Client: My target is the UPF0102 protein NSCAC_1430 from Candidatus Nitrosacidococcus tergens: MNKNMNKGIQAEQLACDYLLAYGLSLIQRNYRCPYGEIDLIMEDRDSLIFIEVRYRTHNSFGSALESITTIKQHKIITTAQHYLHKMERIDKPCRFDAIGITPKQGGNSRIIWLVNAFQLN

My starting nanobody is: EVQLVESGGGLVQAGGFLRLSCELRGSTIDGYMMAWFRQAPGKEREFVAGMLYIPYYAEFVKGRFTISRDNAKSTVYLQMSSLKPEDTAIYFCARSNQLGLWRRSGAYDYWGRGTQVTVSS

The predicted pose of the binder on its target:
């Protein structure tokens, strides 16, 4: 396995495992609708959490924490709206988090979790 | 000071039409959840329609009402058609910065004073 798609799948799995270890529960991965896609949908006690996973190589050292663009935020928010409507039974507060993953020499990745990475504006 | 001002209510015959408007003064609706609620005498306030980027409706609407918004005018509309006597209520406009719980009145921070809609048989 040797393409950017494989690194993205590995990054998403790392993010999922990281968040599970911190006590979140997985609801769904890669939710898609005509408006966009959400990488991870998880639950933390009473809150529903929509998670964007970002994988960066070396050239953006520290930039895995870069703000998600307004265009991307709009797509994620609209997809979350679609999810909440389609499921009808989700009556919970929700938030948008980001996980940044940067590969590190020595085999381990650096993982940064941004709670409330963006909000309705 | 943030202020929501509803207009367009009135008395109309069953089967008739009304267009409600809600202008936000002192702030923006762009990027915020906007909704219409209604309250009939002796009943609890109930969700009618809401919109952030795509519209959502209460089940009882059944295609009779259309919510829309004009961000440049900071205005939200409710186009009402095929009106029934049971639609008689005070209609309120509301804004929220929360995506979840969008059918619950408690999720909304700003409310208008309401506009009366009366549908005669």
């Amino acid at each position: 396995m040797n393409k950017n798609m494989n690194k993205g799948i590995q990054a998403e799995q790392l993010a999922c495992d990281y968040l599970l270890a911190y006590g979140l529960s997985l609801i769904q991965r890669n939710y898609r609708c005509p408006y966009g896609e959400i990488d991870l949908i998880m639950e933390d006690r009473d809150s529903l959490i929509f998670i964007e996973v970002r994988y960066r190589t070396h050239n953006s050292f520290g930039s895995a924490l870069e703000s998600i663009t307004t265009i991307k935020q709009h797509k994620i928010i609209t997809t979350a709206q679609h999810y909440l409507h389609k499921m009808e039974r989700i009556d919970k507060p929700c938030r948008f988090d980001a996980i940044g993953i940067t590969p590190k020499q020595g085999g381990n990745s650096r993982i940064i979790w941004l709670v409330n990475a963006f909000q309705l504006n | 000071e943030v202020q929501l001002v509803e207009s367009g209510g009135g008395l109309v015959q069953a089967g008739g039409f009304l267009r409600l408007s809600c202008e936000l003064r002192g702030s923006t609706i762009d990027g915020y959840m906007m909704a219409w609620f209604r309250q009939a005498p002796g009943k609890e306030r109930e969700f009618v329609a809401g919109m952030l980027y795509i519209p959502y409706y209460a089940e009882f609407v059944k295609g009779r009402f259309t919510i829309s918004r004009d961000n440049a005018k900071s205005t939200v509309y409710l186009q009402m058609s095929s009106l029934k006597p049971e639609d008689t209520a005070i209609y309120f406009c509301a804004r929220s910065n929360q995506l979840g719980l969008w059918r619950r009145s408690g999720a909304y921070d700003y409310w208008g004073r309401g506009t009366q809609v009366t549908v005669s048989s």

Where do they meet?

Consultant: The nanobody's CDR2 lies against the target helix running through His74, Ile77, Gln81 and His85. CDR3 reaches that helix and the target's Asp91 to Pro93 loop, while CDR1 meets the target's terminal Asn121. Numbering is sequential along each chain, not an antibody scheme. Every structure and outcome here is computed, not measured.

Client: The first round is Ser96→Ile + Gly100→Glu, in CDR3.

Consultant: Ser96 grazes target Leu120, and Gly100 grazes target Leu84, Lys92 and Cys94. The variant scores far below the start, with no reliable binding pose. Larger side chains may not fit here, though either swap could be responsible.

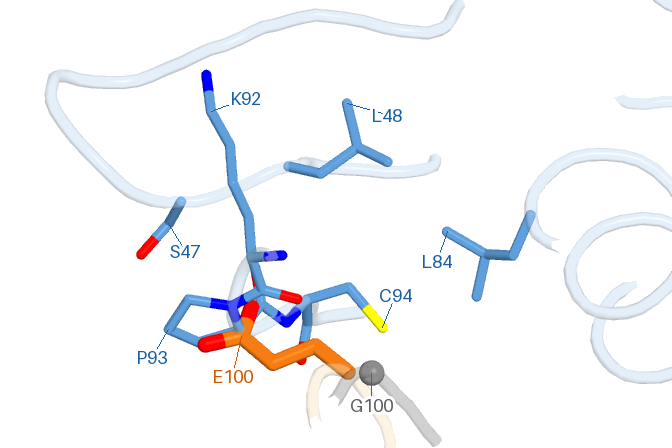
Gly100→Glu overlaid on the starting pose near target Leu84, Lys92 and Cys94, with the old residue gray, the new orange and the target blue. The close-ups each come from a single predicted structure, whose polar contacts are dashed; the discussion ignores those that don't recur across predictions.

Client: What about Tyr56→Gln + Leu99→Gln + Leu101→Arg?

Consultant: On the target, Tyr56 rests on His85, Leu99 on Ala80, Gln81 and Leu84, and Leu101 on Asp91, Lys92 and Pro93. Predicted affinity decreases sharply, and the placement becomes uncertain. Trading these packing side chains for polar ones probably removes too much hydrophobic contact.

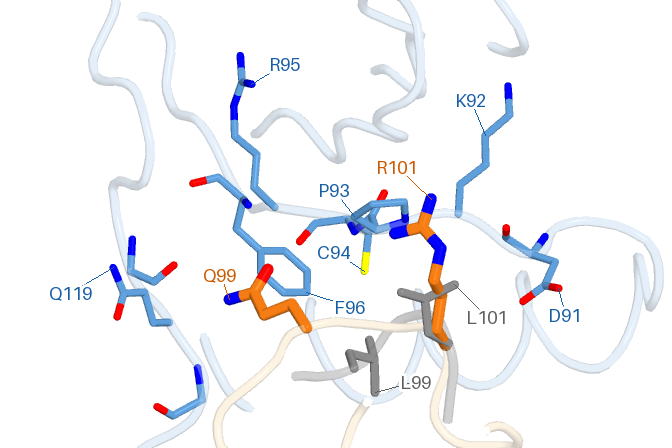
Leu99→Gln and Leu101→Arg overlaid on the starting pose near target Asp91, Pro93 and Phe96.

Client: And Leu52→Gln + Ile54→Ser, in CDR2?

Consultant: Leu52 sits against target Ile77 and Leu120, and Ile54 against target Tyr35, Thr78 and Gln81. This pair is far inferior by the score, with no trustworthy complex. Polar replacements plausibly cover those nonpolar surfaces poorly.

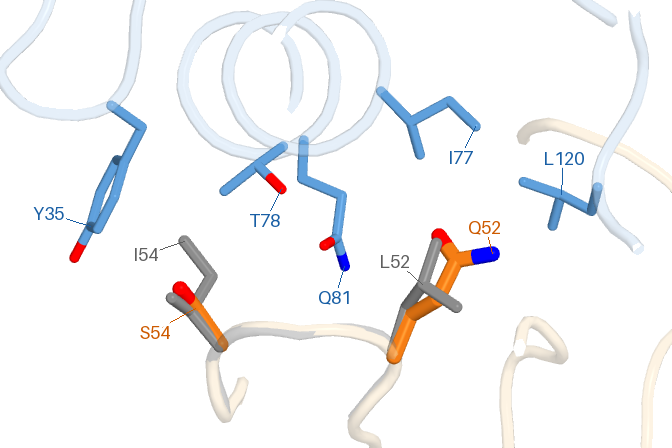
Leu52→Gln and Ile54→Ser overlaid on the starting pose near target Tyr35, Ile77 and Leu120.

Client: How does Gly31→Ser + Tyr53→Arg do?

Consultant: Gly31, in CDR1, shares a backbone hydrogen bond with target Asn121. Tyr53 lies across target His74, Ile77 and Thr78, its backbone bonded to Gln81. The result scores far below the start and has no dependable pose. Arginine may be a poor substitute for that ring, but the glycine could matter too.

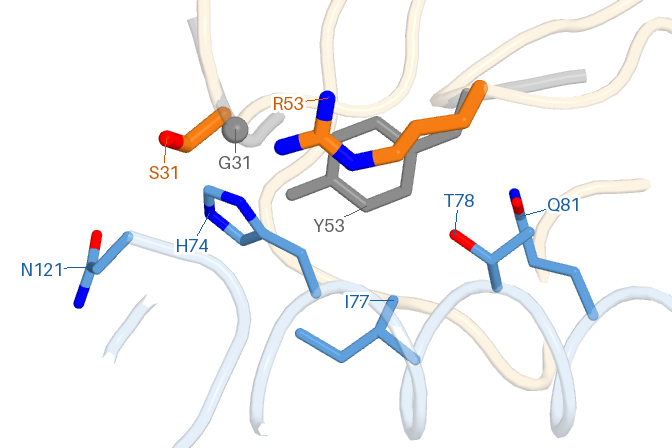
Gly31→Ser and Tyr53→Arg with target His74, Ile77, Thr78 and Asn121.

Client: Arg104→Lys, in CDR3?

Consultant: Arg104 forms a salt bridge with target Asp91. Predicted affinity is about unchanged, so arginine stays. Lysine still touches Asp91 without the bridge, suggesting that this ion pair contributes little.

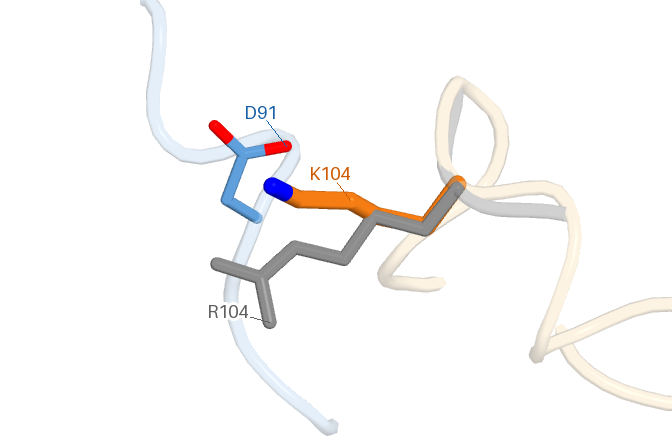
Arg104→Lys beside target Asp91.

Client: Next is Leu52→Pro + Tyr56→Asn + Leu99→Asp.

Consultant: Leu52 covers target Ile77 and Leu120, Tyr56 target His85, and Leu99 the target helix around Leu84. Predicted affinity decreases steeply, with no pose firm enough to read. Proline may distort CDR2, and burying aspartate's charge would be costly, but their effects cannot be separated.

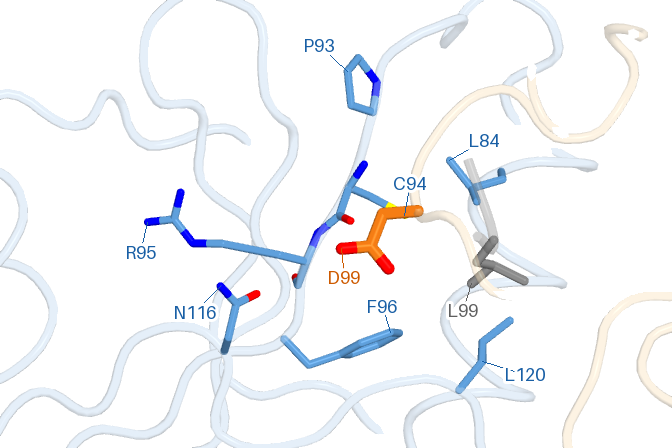
Leu99→Asp overlaid on the starting pose near target Leu84, Cys94 and Phe96.

Client: What of Gly31→Ser + Leu99→Tyr + Leu101→Ile?

Consultant: Gly31 bonds to target Asn121, Leu99 meets the target helix, and Leu101 lines the target's Asp91 to Pro93 loop. By the score it is far inferior, and it finds no convincing placement. Shape may matter as much as hydrophobicity, though no single swap can be blamed.

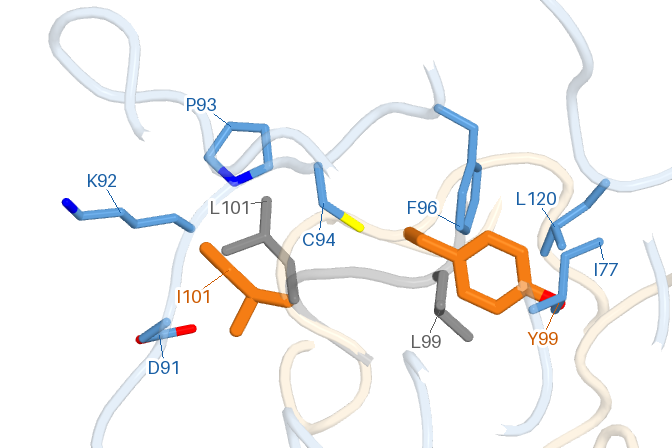
Leu99→Tyr and Leu101→Ile overlaid on the starting pose near target Ile77, Pro93 and Phe96.

Client: And Leu52→Tyr alone?

Consultant: Leu52 contacts target Ile77 and Leu120. The variant scores above the start and becomes the current lead. Tyrosine keeps both contacts, adds target Thr78 and His74, and hydrogen-bonds to that histidine. Binder Leu101 also gains a backbone bond to target Lys92. Wider coverage of the helix is a likely benefit.

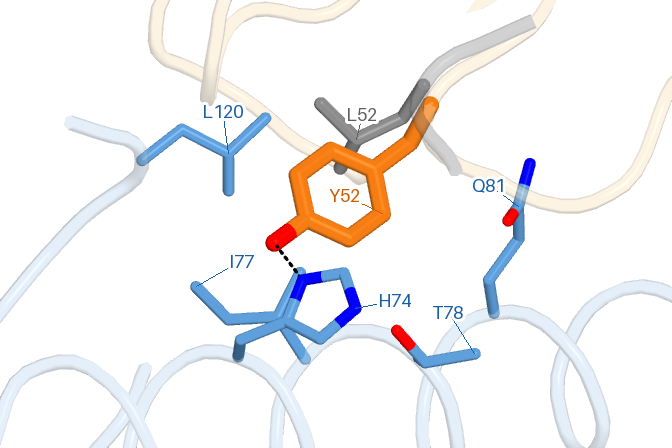
Leu52→Tyr with target His74, Ile77, Thr78 and Leu120.

Client: What happens with Tyr52→Gly?

Consultant: Tyr52 spans target His74, Ile77, Thr78 and Leu120. Predicted affinity decreases. Glycine only brushes target Gln81, and although binder Tyr53 takes over the hydrogen bond to His74, that apparently cannot replace the lost packing.

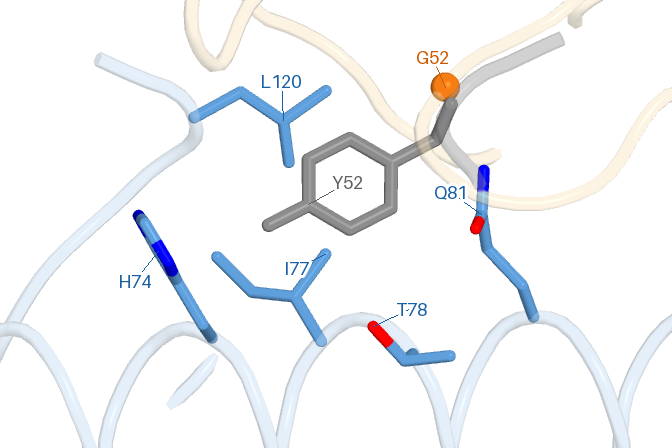
Tyr52→Gly with target His74, Ile77, Gln81 and Leu120.

Client: Tyr52→Phe + Arg103→Leu?

Consultant: Tyr52 bonds to target His74, while Arg103, in CDR3, just skims target Asp91. The pair scores below the current lead. Phenylalanine keeps the packing but loses the hydrogen bond, and Leu103 meets target Ile90. Either the missing hydroxyl or the lost positive charge near Asp91 might explain it.

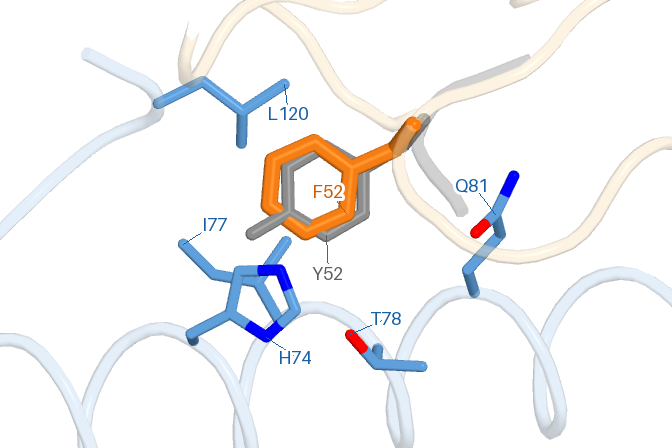
Tyr52→Phe with target His74, Ile77, Thr78 and Leu120.

Client: How about Leu99→Tyr by itself?

Consultant: Leu99 now nestles among target Ile77, Ala80, Gln81, Leu84 and Leu120. Tyrosine is inferior by the score. It reaches target Cys94, Phe96 and Phe118 but gives up Ala80, Gln81 and Leu84, and CDR1 loses its hold on target Asn121. Its polar tip may suit this greasy pocket poorly, shifting the ring.

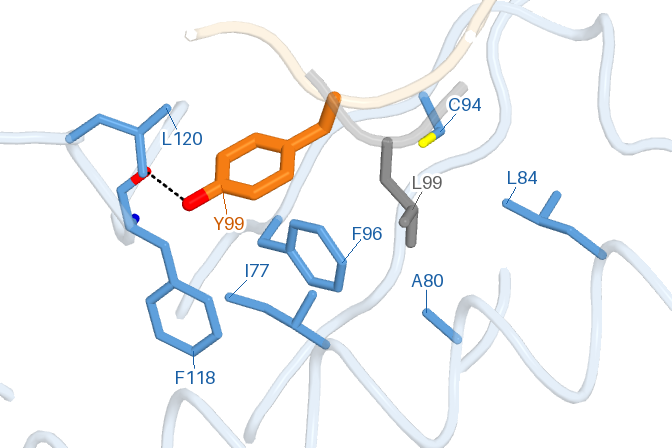
Leu99→Tyr with target Ile77, Leu84, Phe96 and Phe118.

Client: Then Met33→Ile + Ile54→Leu?

Consultant: Met33, in CDR1, scarcely reaches target Leu120. Ile54 touches target Tyr35 and Thr78, with a backbone bond to Gln81. Predicted affinity increases, and both swaps enter the current lead. Ile33 settles onto Leu120, while Leu54 trades Thr78 for packing against Gln81. Binder Trp102 gains a backbone bond to target Ile90, and binder Leu99 reaches target Phe96. A snugger fit seems likely, with neither swap individually credited.

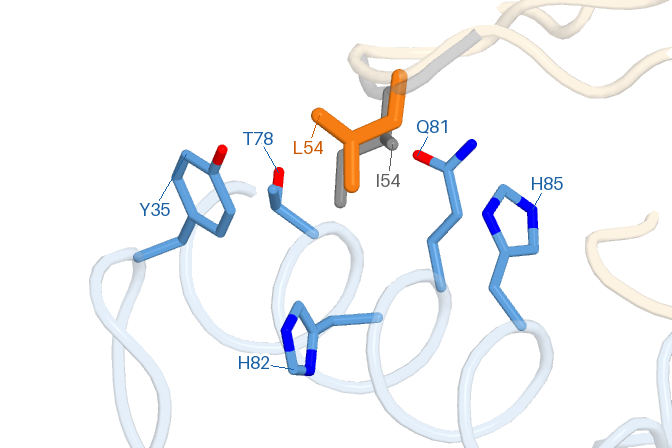
Ile54→Leu with target Tyr35, Thr78 and Gln81.

Client: What does Leu99→Phe do?

Consultant: Leu99 is surrounded by target Ile77, Ala80, Gln81, Leu84 and Phe96. Phenylalanine scores above it and is carried forward. The ring keeps all those neighbors and adds target Phe50, Cys94 and Leu120. It appears to fill the pocket between helix and strands without tyrosine's hydroxyl, although tyrosine was scored in earlier backgrounds.

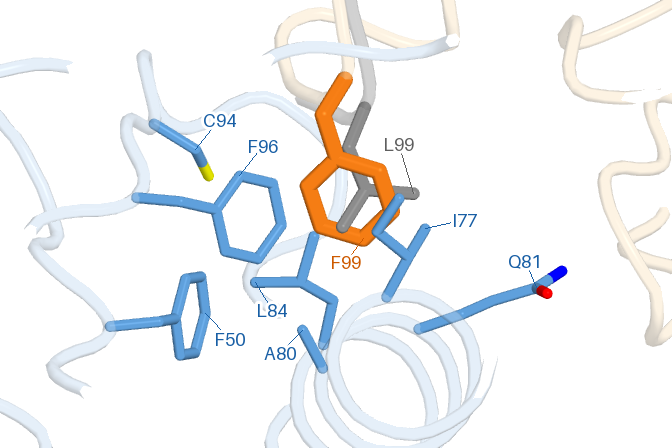
Leu99→Phe with target Phe50, Ile77, Leu84 and Phe96.

Client: And Leu101→Ala?

Consultant: Leu101 leans on target Lys92 and Pro93, with a backbone bond to Lys92. Here predicted affinity decreases. Alanine only grazes target Ile90 and Asp91, the CDR3 backbone bonds rearrange, and binder Gly31 and Tyr53 lose their bonds to the target. In this setting, leucine may help hold the loop in register.

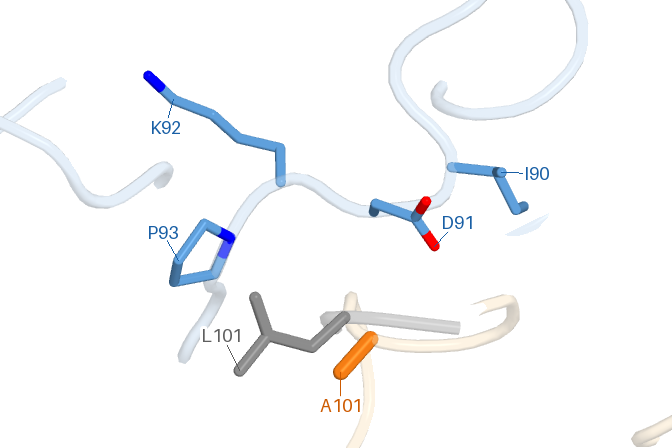
Leu101→Ala with target Ile90, Asp91, Lys92 and Pro93.

Client: Gln98→Ser, also in CDR3?

Consultant: Gln98 makes only glancing contact with target Leu120. The variant scores about level with the current lead, which keeps glutamine. Serine's contact is equally faint, so this side chain probably does little at the interface.

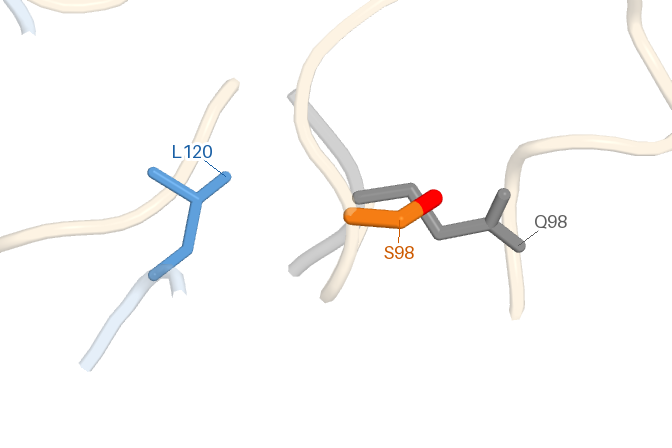
Gln98→Ser beside target Leu120.

Client: What about Gly31→Leu + Tyr52→Gly + Gly100→Glu?

Consultant: Gly31 bonds to target Asn121, Tyr52 covers the target helix around Ile77, and Gly100 skims target Ile90, Lys92 and Cys94. The combination scores far below the current lead, with no credible pose. Tyr52→Gly was already unfavorable alone, and enlarging both glycines may add crowding.

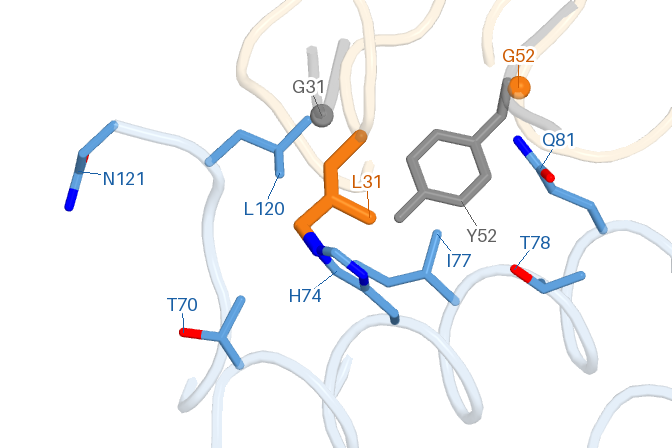
Tyr52→Gly and Gly31→Leu with target His74, Ile77, Leu120 and Asn121.

Client: And Gln98→Ser + Leu101→Ala together?

Consultant: Gln98 brushes target Leu120, and Leu101 rests on target Lys92 and Pro93. Predicted affinity decreases greatly. Ser98 still grazes Leu120, and Ala101 makes backbone bonds to target Ile90 and Lys92 but lacks leucine's packing. Binder Tyr53 loses its bond to target Gln81, and binder Leu54 leaves target His82. These contacts do not explain so large a drop.

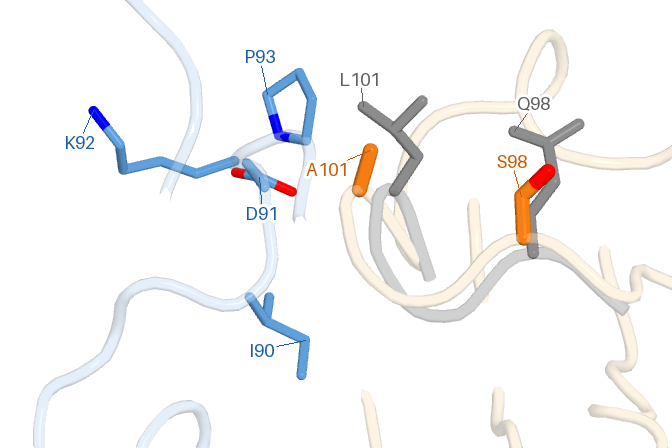
Gln98→Ser and Leu101→Ala with target Ile90, Asp91, Lys92 and Pro93.

Client: How does Tyr52→Leu + Pro55→Leu + Leu101→Ala fare?

Consultant: Tyr52 bonds to target His74 and covers its neighbors. Pro55, in CDR2, lightly touches target Gln81 and His85, and Leu101 lies on target Lys92 and Pro93. This variant is superior by the score and becomes the current lead. Leu52 meets target Ile77, Gln81 and Leu120, Ala101 bonds to the backbone of target Ile90 and Lys92, and Leu55 has no stable target contact. Binder Tyr56 gains a hydrogen bond to target Gln81, while Gly31 loses its bond to target Asn121. Removing proline may let CDR2 reseat, but no variant isolates that. Since Leu52 and Ala101 each did worse in earlier comparisons, the gain seems to depend on context.

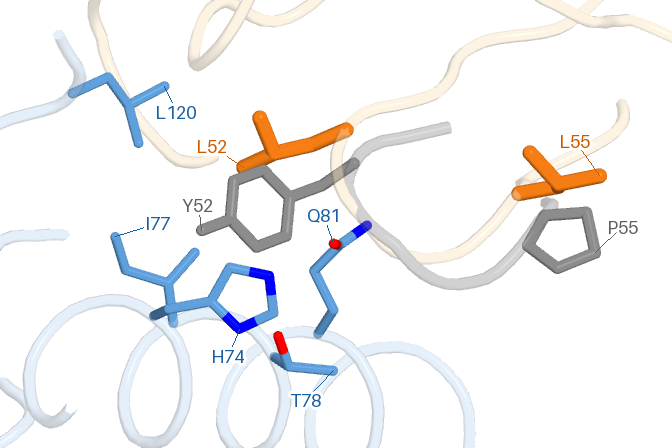
Tyr52→Leu and Pro55→Leu with target Ile77, Gln81 and Leu120.

Client: Which design is best overall?

Consultant: That one, which scores far above the start and has a confidently predicted interface. It carries Met33→Ile + Ile54→Leu + Pro55→Leu + Leu99→Phe + Leu101→Ala, with position 52 back at leucine. Its sequence is: EVQLVESGGGLVQAGGFLRLSCELRGSTIDGYIMAWFRQAPGKEREFVAGMLYLLYYAEFVKGRFTISRDNAKSTVYLQMSSLKPEDTAIYFCARSNQFGAWRRSGAYDYWGRGTQVTVSS

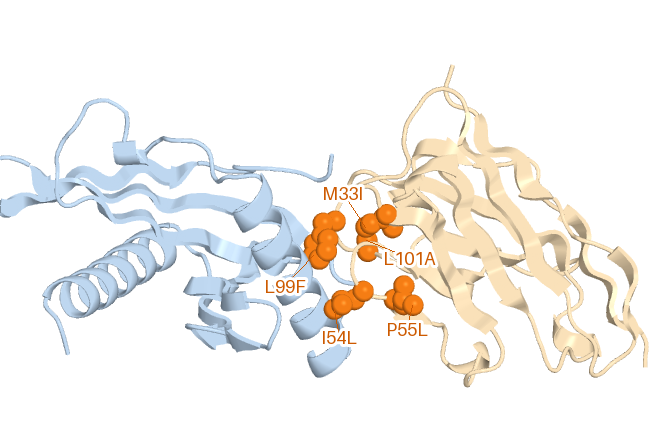
The whole final complex, target pale blue and binder pale orange, with side chains that differ from the start as orange spheres.

Client: So what does this target want from a binder?

Consultant: The predictions favor a hydrophobic anchor at binder position 99, best met by phenylalanine in the pocket lined by target Ile77, Leu84, Cys94 and Phe96. Along the target helix they favor leucine or tyrosine at binder position 52, depending on its neighbors, with tyrosines at 53 and 56 and leucine at 54. Isoleucine at binder position 33 covers target Leu120.

The target's Ile90 to Lys92 loop is held largely through the backbone of binder residues 101 to 104, with Arg103 forming a salt bridge to target Asp91. Binder positions 98 and 104 each tolerate the single swap tried.

The predictions argue against glycine at 52, tyrosine at 99, and alanine at 101 without the accompanying CDR2 swaps. They also discourage polar or charged replacements for the packing residues and enlarging Gly31 or Gly100, though that evidence comes only from combined swaps.